# A nanobody against ribosomal protein L24: design review

The nanobody covered a surface of strands and loops on 50S ribosomal protein L24 from Sulfolobales. At its centre lay two phenylalanines separated by a glycine, bordered by charged side chains and exposed backbone. All effects on binding described here, like the structures behind them, were predicted by computer and were not measured in a laboratory.

Target sequence: MDKVKVVARLSNDLIKEYNIKRITVRKDDTVRVIRGDNFGFEGKVTQVYHDTGRIAIEGLTRKKSDGTPIYIRVHASKVEITKLNTNDPRRREIINRISSSKKGGSKER

Starting nanobody: EVQLVESGGGLVQAGESLRLSCAASGSVGDFEVQGWYRQPPGKQREGVAAIRGDLRKMYAESVKGRFAISKANAKNTVYLQMNSLRPEDTAVYYCKVLGPGQRYWGQGTQVTVSS

Numbering runs sequentially along each chain rather than following an antibody scheme. In the starting model, the binder's framework residues Tyr37, Arg45 and Trp105 gathered around target Asp37, together with Lys96 of CDR3. Binder Val33, Ala50, Met58 and Leu98 covered the target's Phe39, Gly40 and Phe41, while binder Arg52 formed a salt bridge with target Glu42. Each candidate was made by changing the best binder so far, called the parent sequence.

## 1. Val33Ser+Met58Tyr

Val33Ser+Met58Tyr ranked lower than the starting sequence and was dropped. Val33 in CDR1 had rested on target Gly40, and Met58 in CDR2 had spanned target Arg32, Ile34, Phe39 and Gly40. The candidate could not be placed reliably on the target, so its new contacts were unknown, and neither change could be blamed individually.

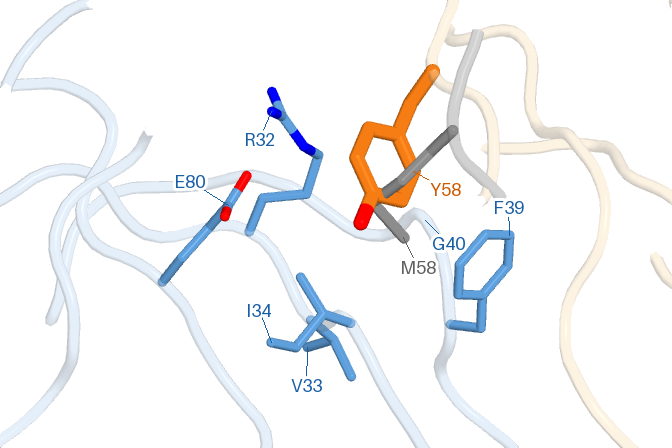
Met58Tyr, with the old side chain in gray, the new one in orange and target residues, including Arg32, Ile34 and Phe39, in blue. The close-ups each come from a single predicted structure, whose polar contacts are dashed; the text follows the consensus of the predictions, so the two can differ.

## 2. Phe31Ile

Phe31Ile ranked about level with the parent sequence, which was retained. Neither side chain at this CDR1 position made a lasting contact with the target, which probably explains why the aromatic ring was dispensable.

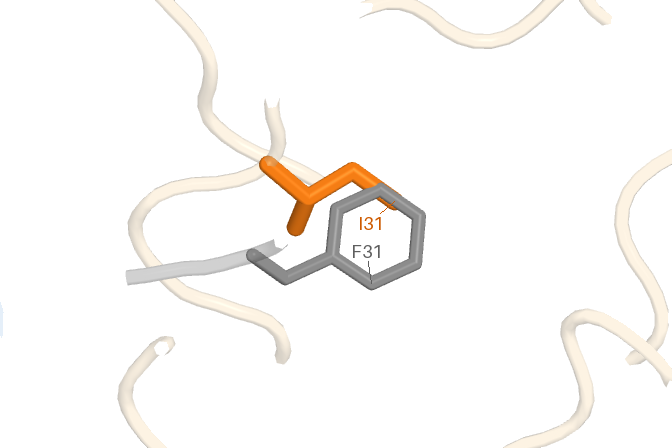
Phe31Ile, with no target residue near enough to be drawn.

## 3. Arg56Thr

Arg56Thr left the ranking essentially unchanged and was not kept. Arg56 in CDR2 had sat near another positive charge, target Arg32, whereas threonine made no consistent contact. Removing that possible repulsion apparently brought no net benefit.

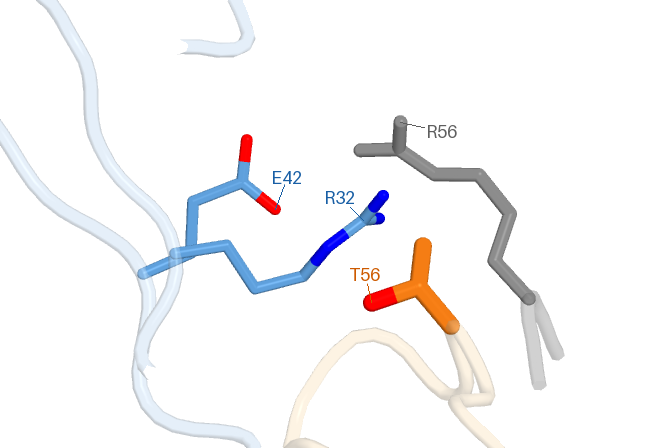
Arg56Thr beside target Arg32 and Glu42.

## 4. Ala50Leu+Tyr59Phe

Ala50Leu+Tyr59Phe was expected to be a weaker binder and was set aside. In CDR2, Ala50 had lain against target Phe39, which Tyr59 only grazed. No dependable binding geometry emerged for the candidate. Leucine may have been too bulky for the alanine's place, though the loss of the tyrosine hydroxyl was not tested separately.

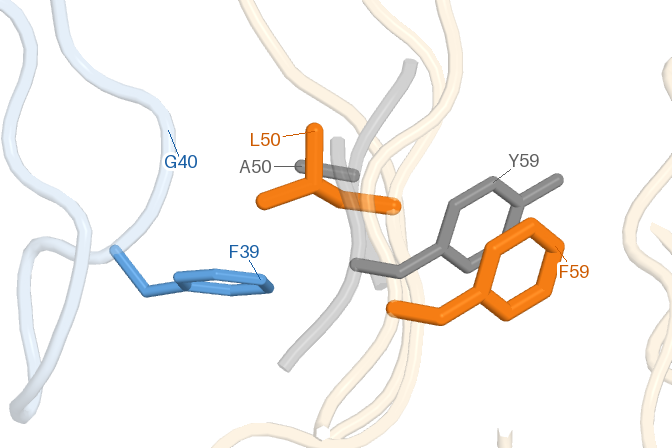
Ala50Leu+Tyr59Phe with target Phe39 and Gly40.

## 5. Arg52Asn

With Arg52Asn the ranking stayed about the same, and the parent sequence stood. Arg52 in CDR2 had leaned on target Glu42 and paired with its charge; the shorter, neutral asparagine hardly reached it. The salt bridge thus seemed to contribute little, as is common when water competes for both charges.

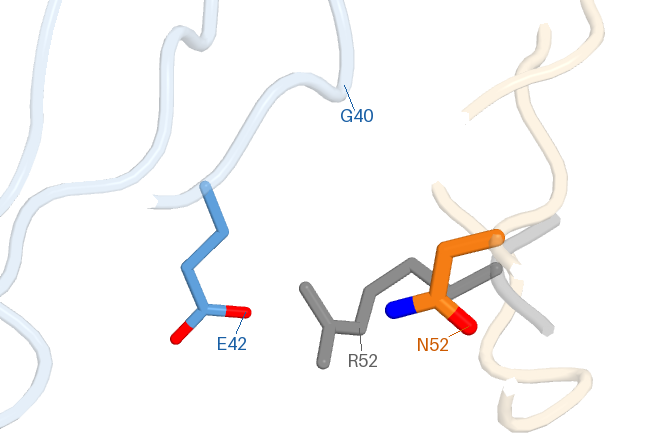
Arg52Asn near target Gly40 and Glu42.

## 6. Leu98Ile

Leu98Ile ranked higher and became the parent sequence. Both side chains at this CDR3 position lay against target Phe41, so the contacts did not explain the gain. Isoleucine branches closer to the backbone, and may have fitted the ring better or steadied the loop.

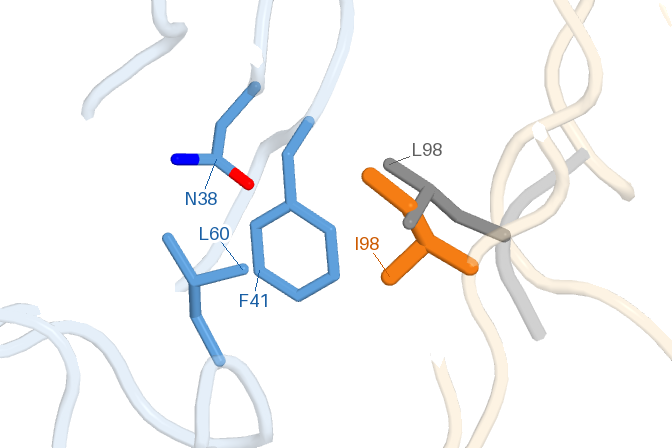
Leu98Ile among target Asn38, Phe41 and Leu60.

## 7. Met58Arg

Met58Arg was expected to weaken binding and was rejected. Arginine still touched target Arg32 and Phe39 but gave up methionine's contacts with Ile34 and Gly40. It also placed a positive charge beside target Arg32, while binder Arg56 no longer sat close to that residue. Reduced nonpolar coverage and charge repulsion were both plausible costs.

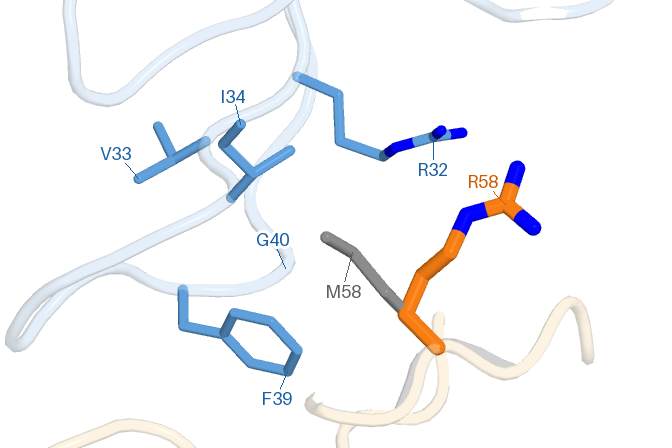
Met58Arg with target Arg32, Ile34, Phe39 and Gly40.

## 8. Ala50Arg

Ala50Arg ranked far lower and was discarded. Alanine's methyl group had met target Phe39 directly, and with arginine the prediction settled on no trustworthy arrangement. A long, charged side chain probably could not be accommodated so close to the aromatic ring.

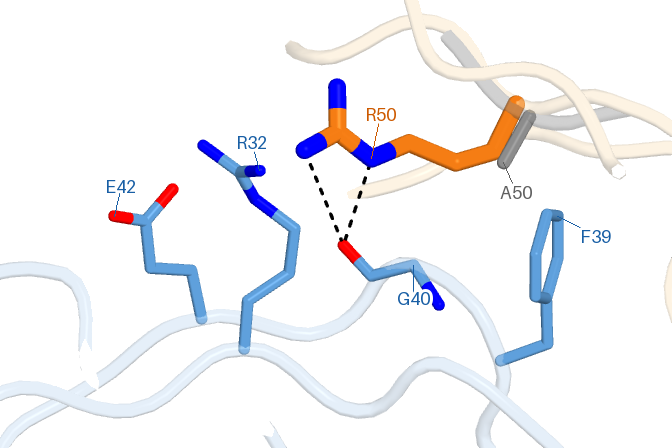
Ala50Arg with target Arg32, Phe39, Gly40 and Glu42.

## 9. Val33Ala

The Val33Ala candidate was expected to be a weaker binder, leaving the parent sequence in place. In that parent, valine covered target Gly40 and Phe41, whereas alanine only brushed Phe41. Trimming the side chain seemed to leave the centre of the site underfilled.

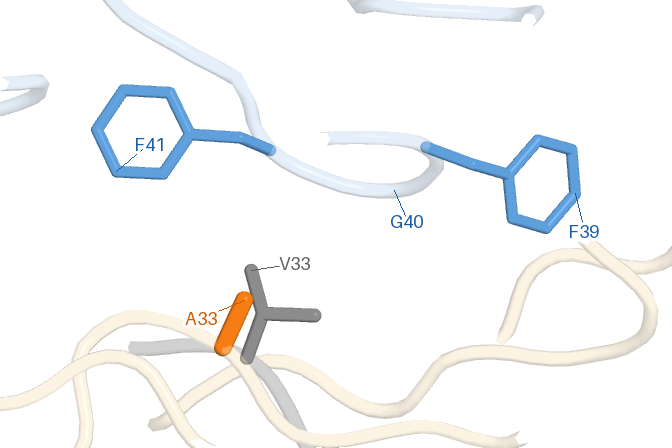
Val33Ala opposite target Phe39, Gly40 and Phe41.

## 10. Ala50His

Ala50His ranked far below the parent sequence and was not adopted. Where alanine had sat against target Phe39, histidine left the complex without a reliable model. Since histidine is mostly neutral, size looked like the problem it shared with leucine and arginine here.

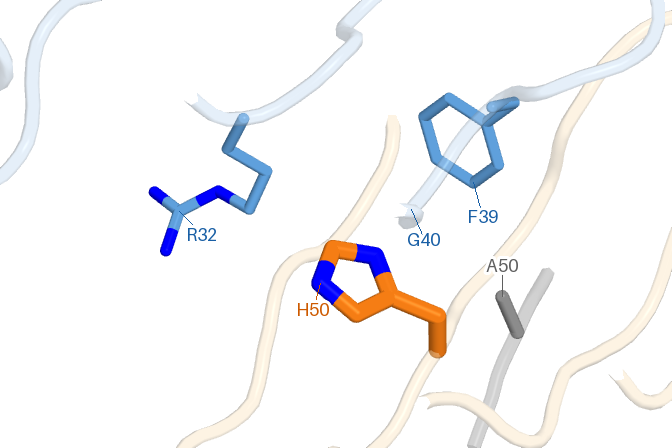
Ala50His near target Arg32, Phe39 and Gly40.

## 11. Met58Ser+Gly99Asp

Met58Ser+Gly99Asp ranked lower, and neither change was kept. Serine hydrogen-bonded to target Arg32 and still met Phe39, but no longer reached Ile34 or Gly40. In CDR3, Gly99 had skimmed target Gly59, while aspartate found no stable partner. Binder Arg103 also lost contact with target Ile72, as did binder Trp105 with target Asp37. The new hydrogen bond apparently did not repay these losses, whichever change caused them.

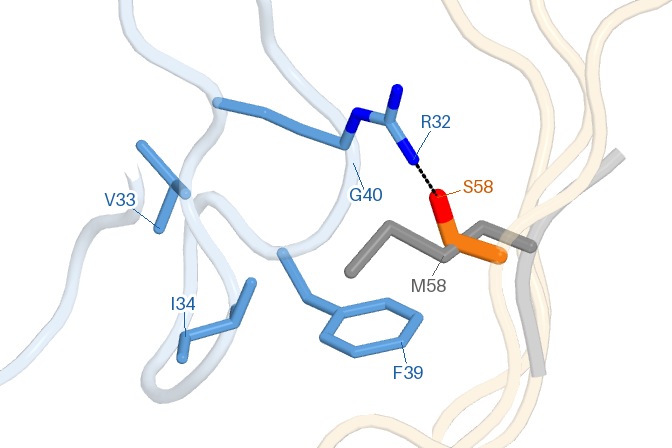
Met58Ser with target Arg32, Ile34, Phe39 and Gly40.

## 12. Arg52Ser+Ile98Leu

Arg52Ser+Ile98Leu was expected to bind more weakly and was dropped. Serine lost the salt bridge to target Glu42, while leucine stayed against target Phe41. Undoing the earlier gain at binder position 98 could have been enough to explain the result, although a cost from serine could not be excluded.

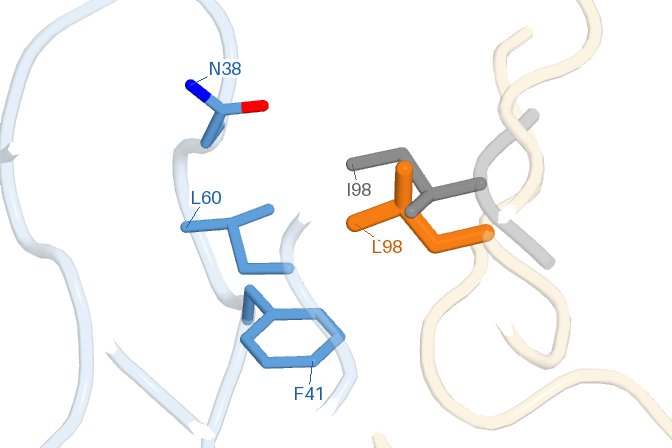
Ile98Leu among target Asn38, Phe41 and Leu60.

## 13. Ala50Gly

Ala50Gly ranked lower, so alanine stayed. Glycine made only glancing contact with target Phe39, and a salt bridge seen in the parent between binder Arg56 and target Glu42 disappeared. Although larger residues had fared poorly here, the methyl group itself seemed useful, either filling a small space or restraining the backbone.

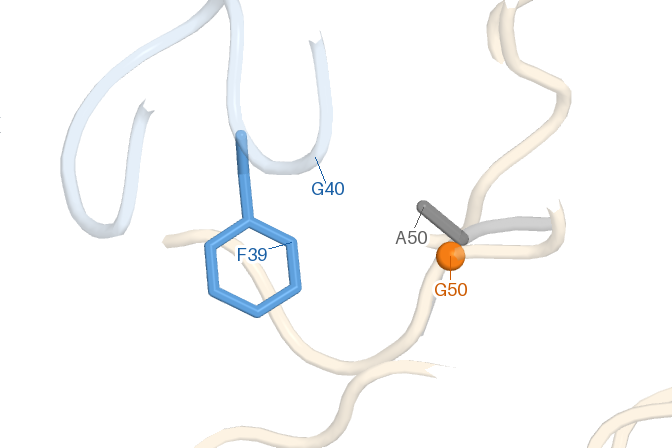
Ala50Gly beside target Phe39 and Gly40.

## 14. Val33His+Gln102Ser

Val33His+Gln102Ser was expected to be a stronger binder, and both changes were carried forward. Histidine preserved valine's contacts with target Gly40 and Phe41 and added a hydrogen bond to the backbone of Phe39. Position 102 in CDR3 had no persistent target contact before or after. A ring that could both pack and hydrogen-bond offered a plausible explanation, but its effect was not isolated.

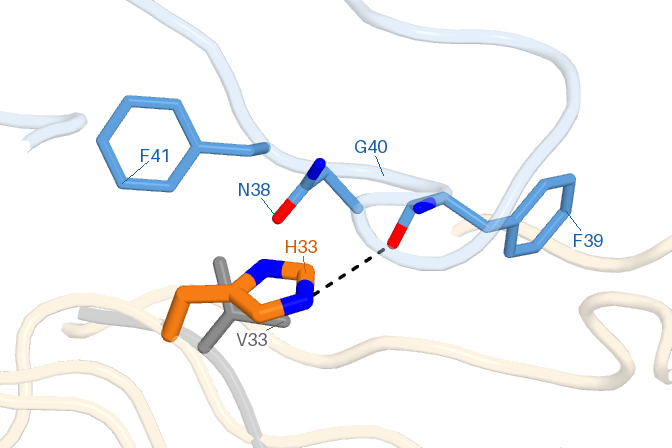
Val33His with target Asn38, Phe39, Gly40 and Phe41.

## 15. Lys96His

Lys96His ranked much lower and was rejected. Lysine had reached from CDR3 to hydrogen-bond with target Asn38 and the backbone of Asp37; histidine scarcely touched Asp37. Binder Arg103 gained a hydrogen bond to target Asn38, evidently without compensating. Lysine's length and charged tip probably suited this loop better than a short, rigid ring.

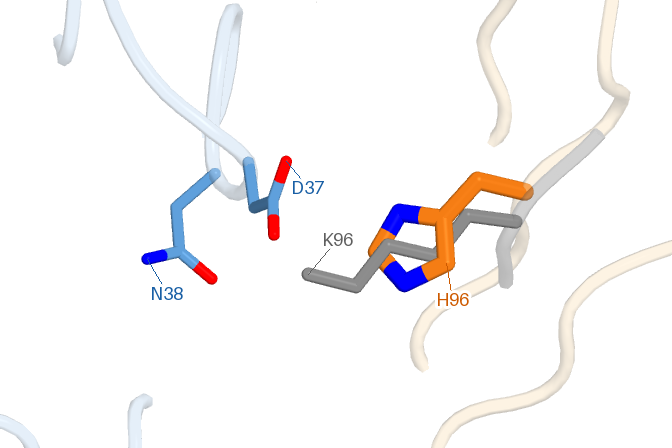
Lys96His next to target Asp37 and Asn38.

## 16. Arg52His+Met58Tyr

Arg52His+Met58Tyr ranked higher and became the parent sequence. His52 exchanged the salt bridge for a hydrogen bond to the backbone of target Gly40, while lying against Phe41 and Glu42. Tyr58 covered target Arg32, Ile34 and Phe39, as methionine did in this parent, and also reached Gly40. Either the backbone bond or the broad aromatic face could have helped. Tyrosine had also appeared in the first candidate, so that setback had not shown it to be unsuitable.

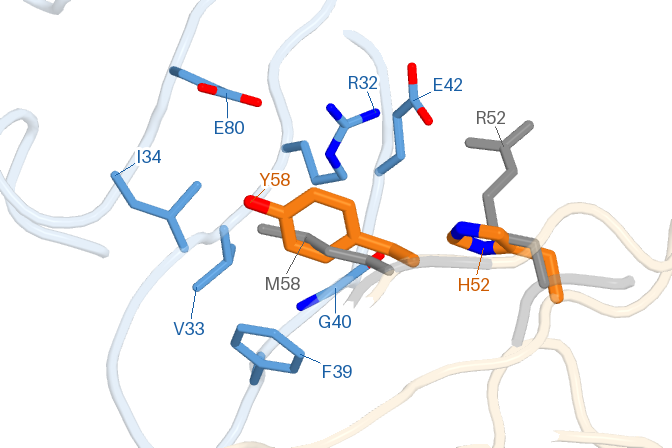
Arg52His+Met58Tyr with target Arg32, Ile34, Phe39, Gly40 and Glu42.

## 17. Gly101Arg

Gly101Arg was expected to give a weaker binder and was not retained. The backbone of this CDR3 glycine had hydrogen-bonded to target Thr61. Arginine lost that bond and merely grazed target Lys63. Glycine may have allowed a loop shape that was harder to adopt with a side chain.

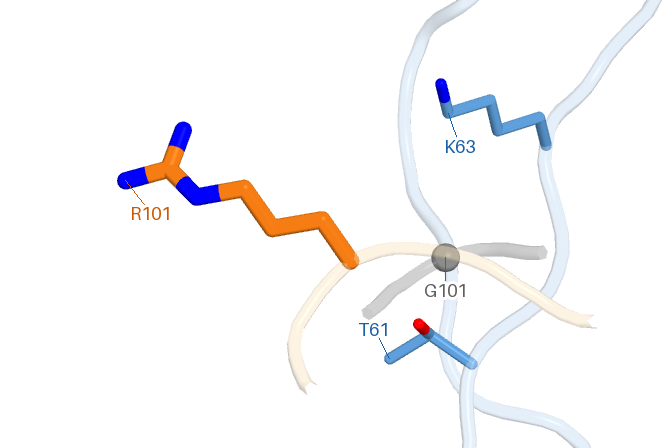
Gly101Arg near target Thr61 and Lys63.

## 18. His33Leu+Ile98Asn

His33Leu+Ile98Asn ranked below the parent sequence and was dropped. Leu33 kept contact with target Phe41 but lost Gly40 and the hydrogen bond to Phe39. Ile98 had nestled against target Phe41 and Leu60, whereas polar asparagine only brushed Asn38. Binder Ala50 also lost contact with target Gly40. Both changes removed interactions, so either or both could have been responsible.

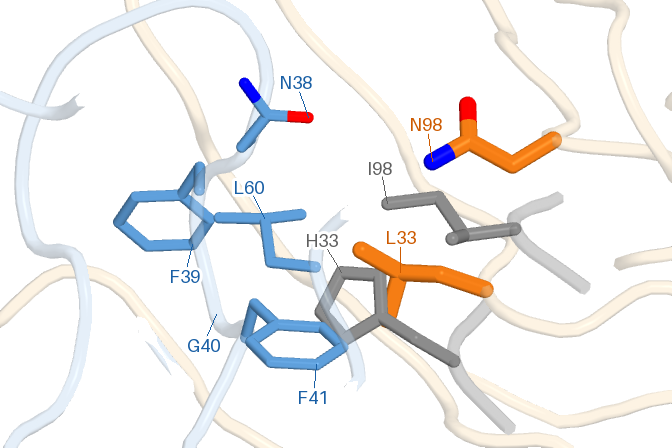
His33Leu+Ile98Asn with target Asn38, Phe39, Gly40, Phe41 and Leu60.

## 19. Glu32Leu

Glu32Leu was expected to be a stronger binder and was kept. The CDR1 glutamate had made only marginal contact with target Phe41 and Gly59, while leucine settled against Gly59. A nonpolar side chain probably suited this uncharged spot because it could approach without the cost of stripping water from a carboxylate.

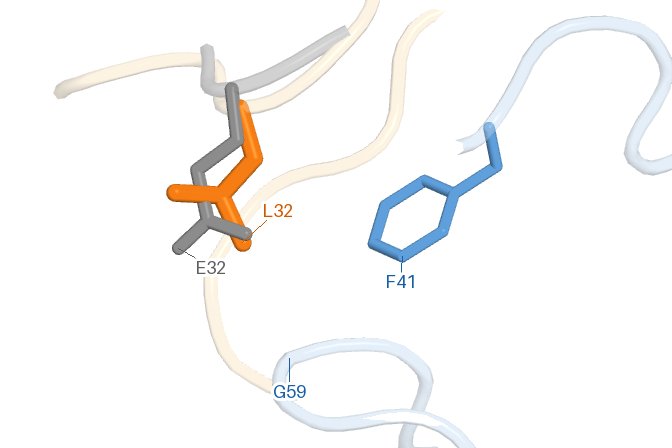
Glu32Leu beside target Phe41 and Gly59.

## The resulting design

The best design carried Glu32Leu+Val33His+Arg52His+Met58Tyr+Leu98Ile+Gln102Ser. It ranked far higher than the starting nanobody, and its interface was predicted with moderate confidence.

Final sequence: EVQLVESGGGLVQAGESLRLSCAASGSVGDFLHQGWYRQPPGKQREGVAAIHGDLRKYYAESVKGRFAISKANAKNTVYLQMNSLRPEDTAVYYCKVIGPGSRYWGQGTQVTVSS

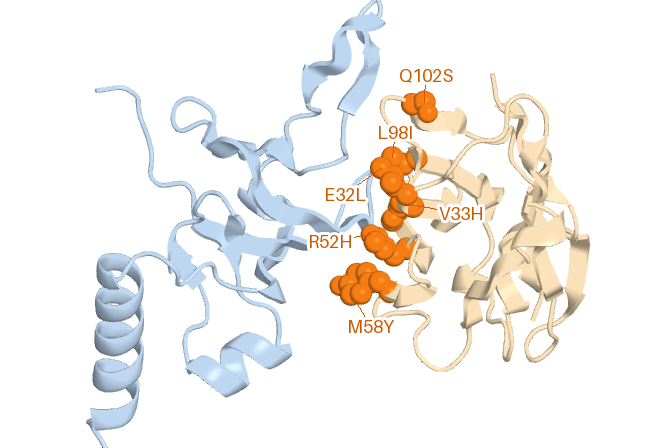
The whole final complex, with the target in pale blue, the binder in pale orange and side chains that differ from the start as orange spheres.

## What this target wants from a binder

The predictions favored close coverage of target Phe39, Gly40 and Phe41, combined with hydrogen bonds to the target backbone. On the binder, that meant a small alanine at 50, isoleucine at 98 against target Phe41 and Leu60, and leucine at 32 against target Gly59. Histidine at 33, histidine at 52 and tyrosine at 58 were also favored, though only within paired changes, and His52 was not among the final model's contacts.

Around target Asp37 and Asn38, the favored design kept binder Lys96, along with Tyr37 for backbone hydrogen bonds, Arg45 for a salt bridge and Trp105 for packing; these framework residues were never varied. Binder Gly101 supplied a backbone bond to target Thr61. Binder positions 31, 52 and 56 each tolerated a substitution.

The predictions argued against enlarging or removing the binder's side chain at 50, shrinking it at 33, placing arginine at 58 or 101, and exchanging Lys96 for histidine. On the weaker evidence of paired changes, they also disfavored small polar residues at 58 and 98, where the target presented nonpolar surface to cover.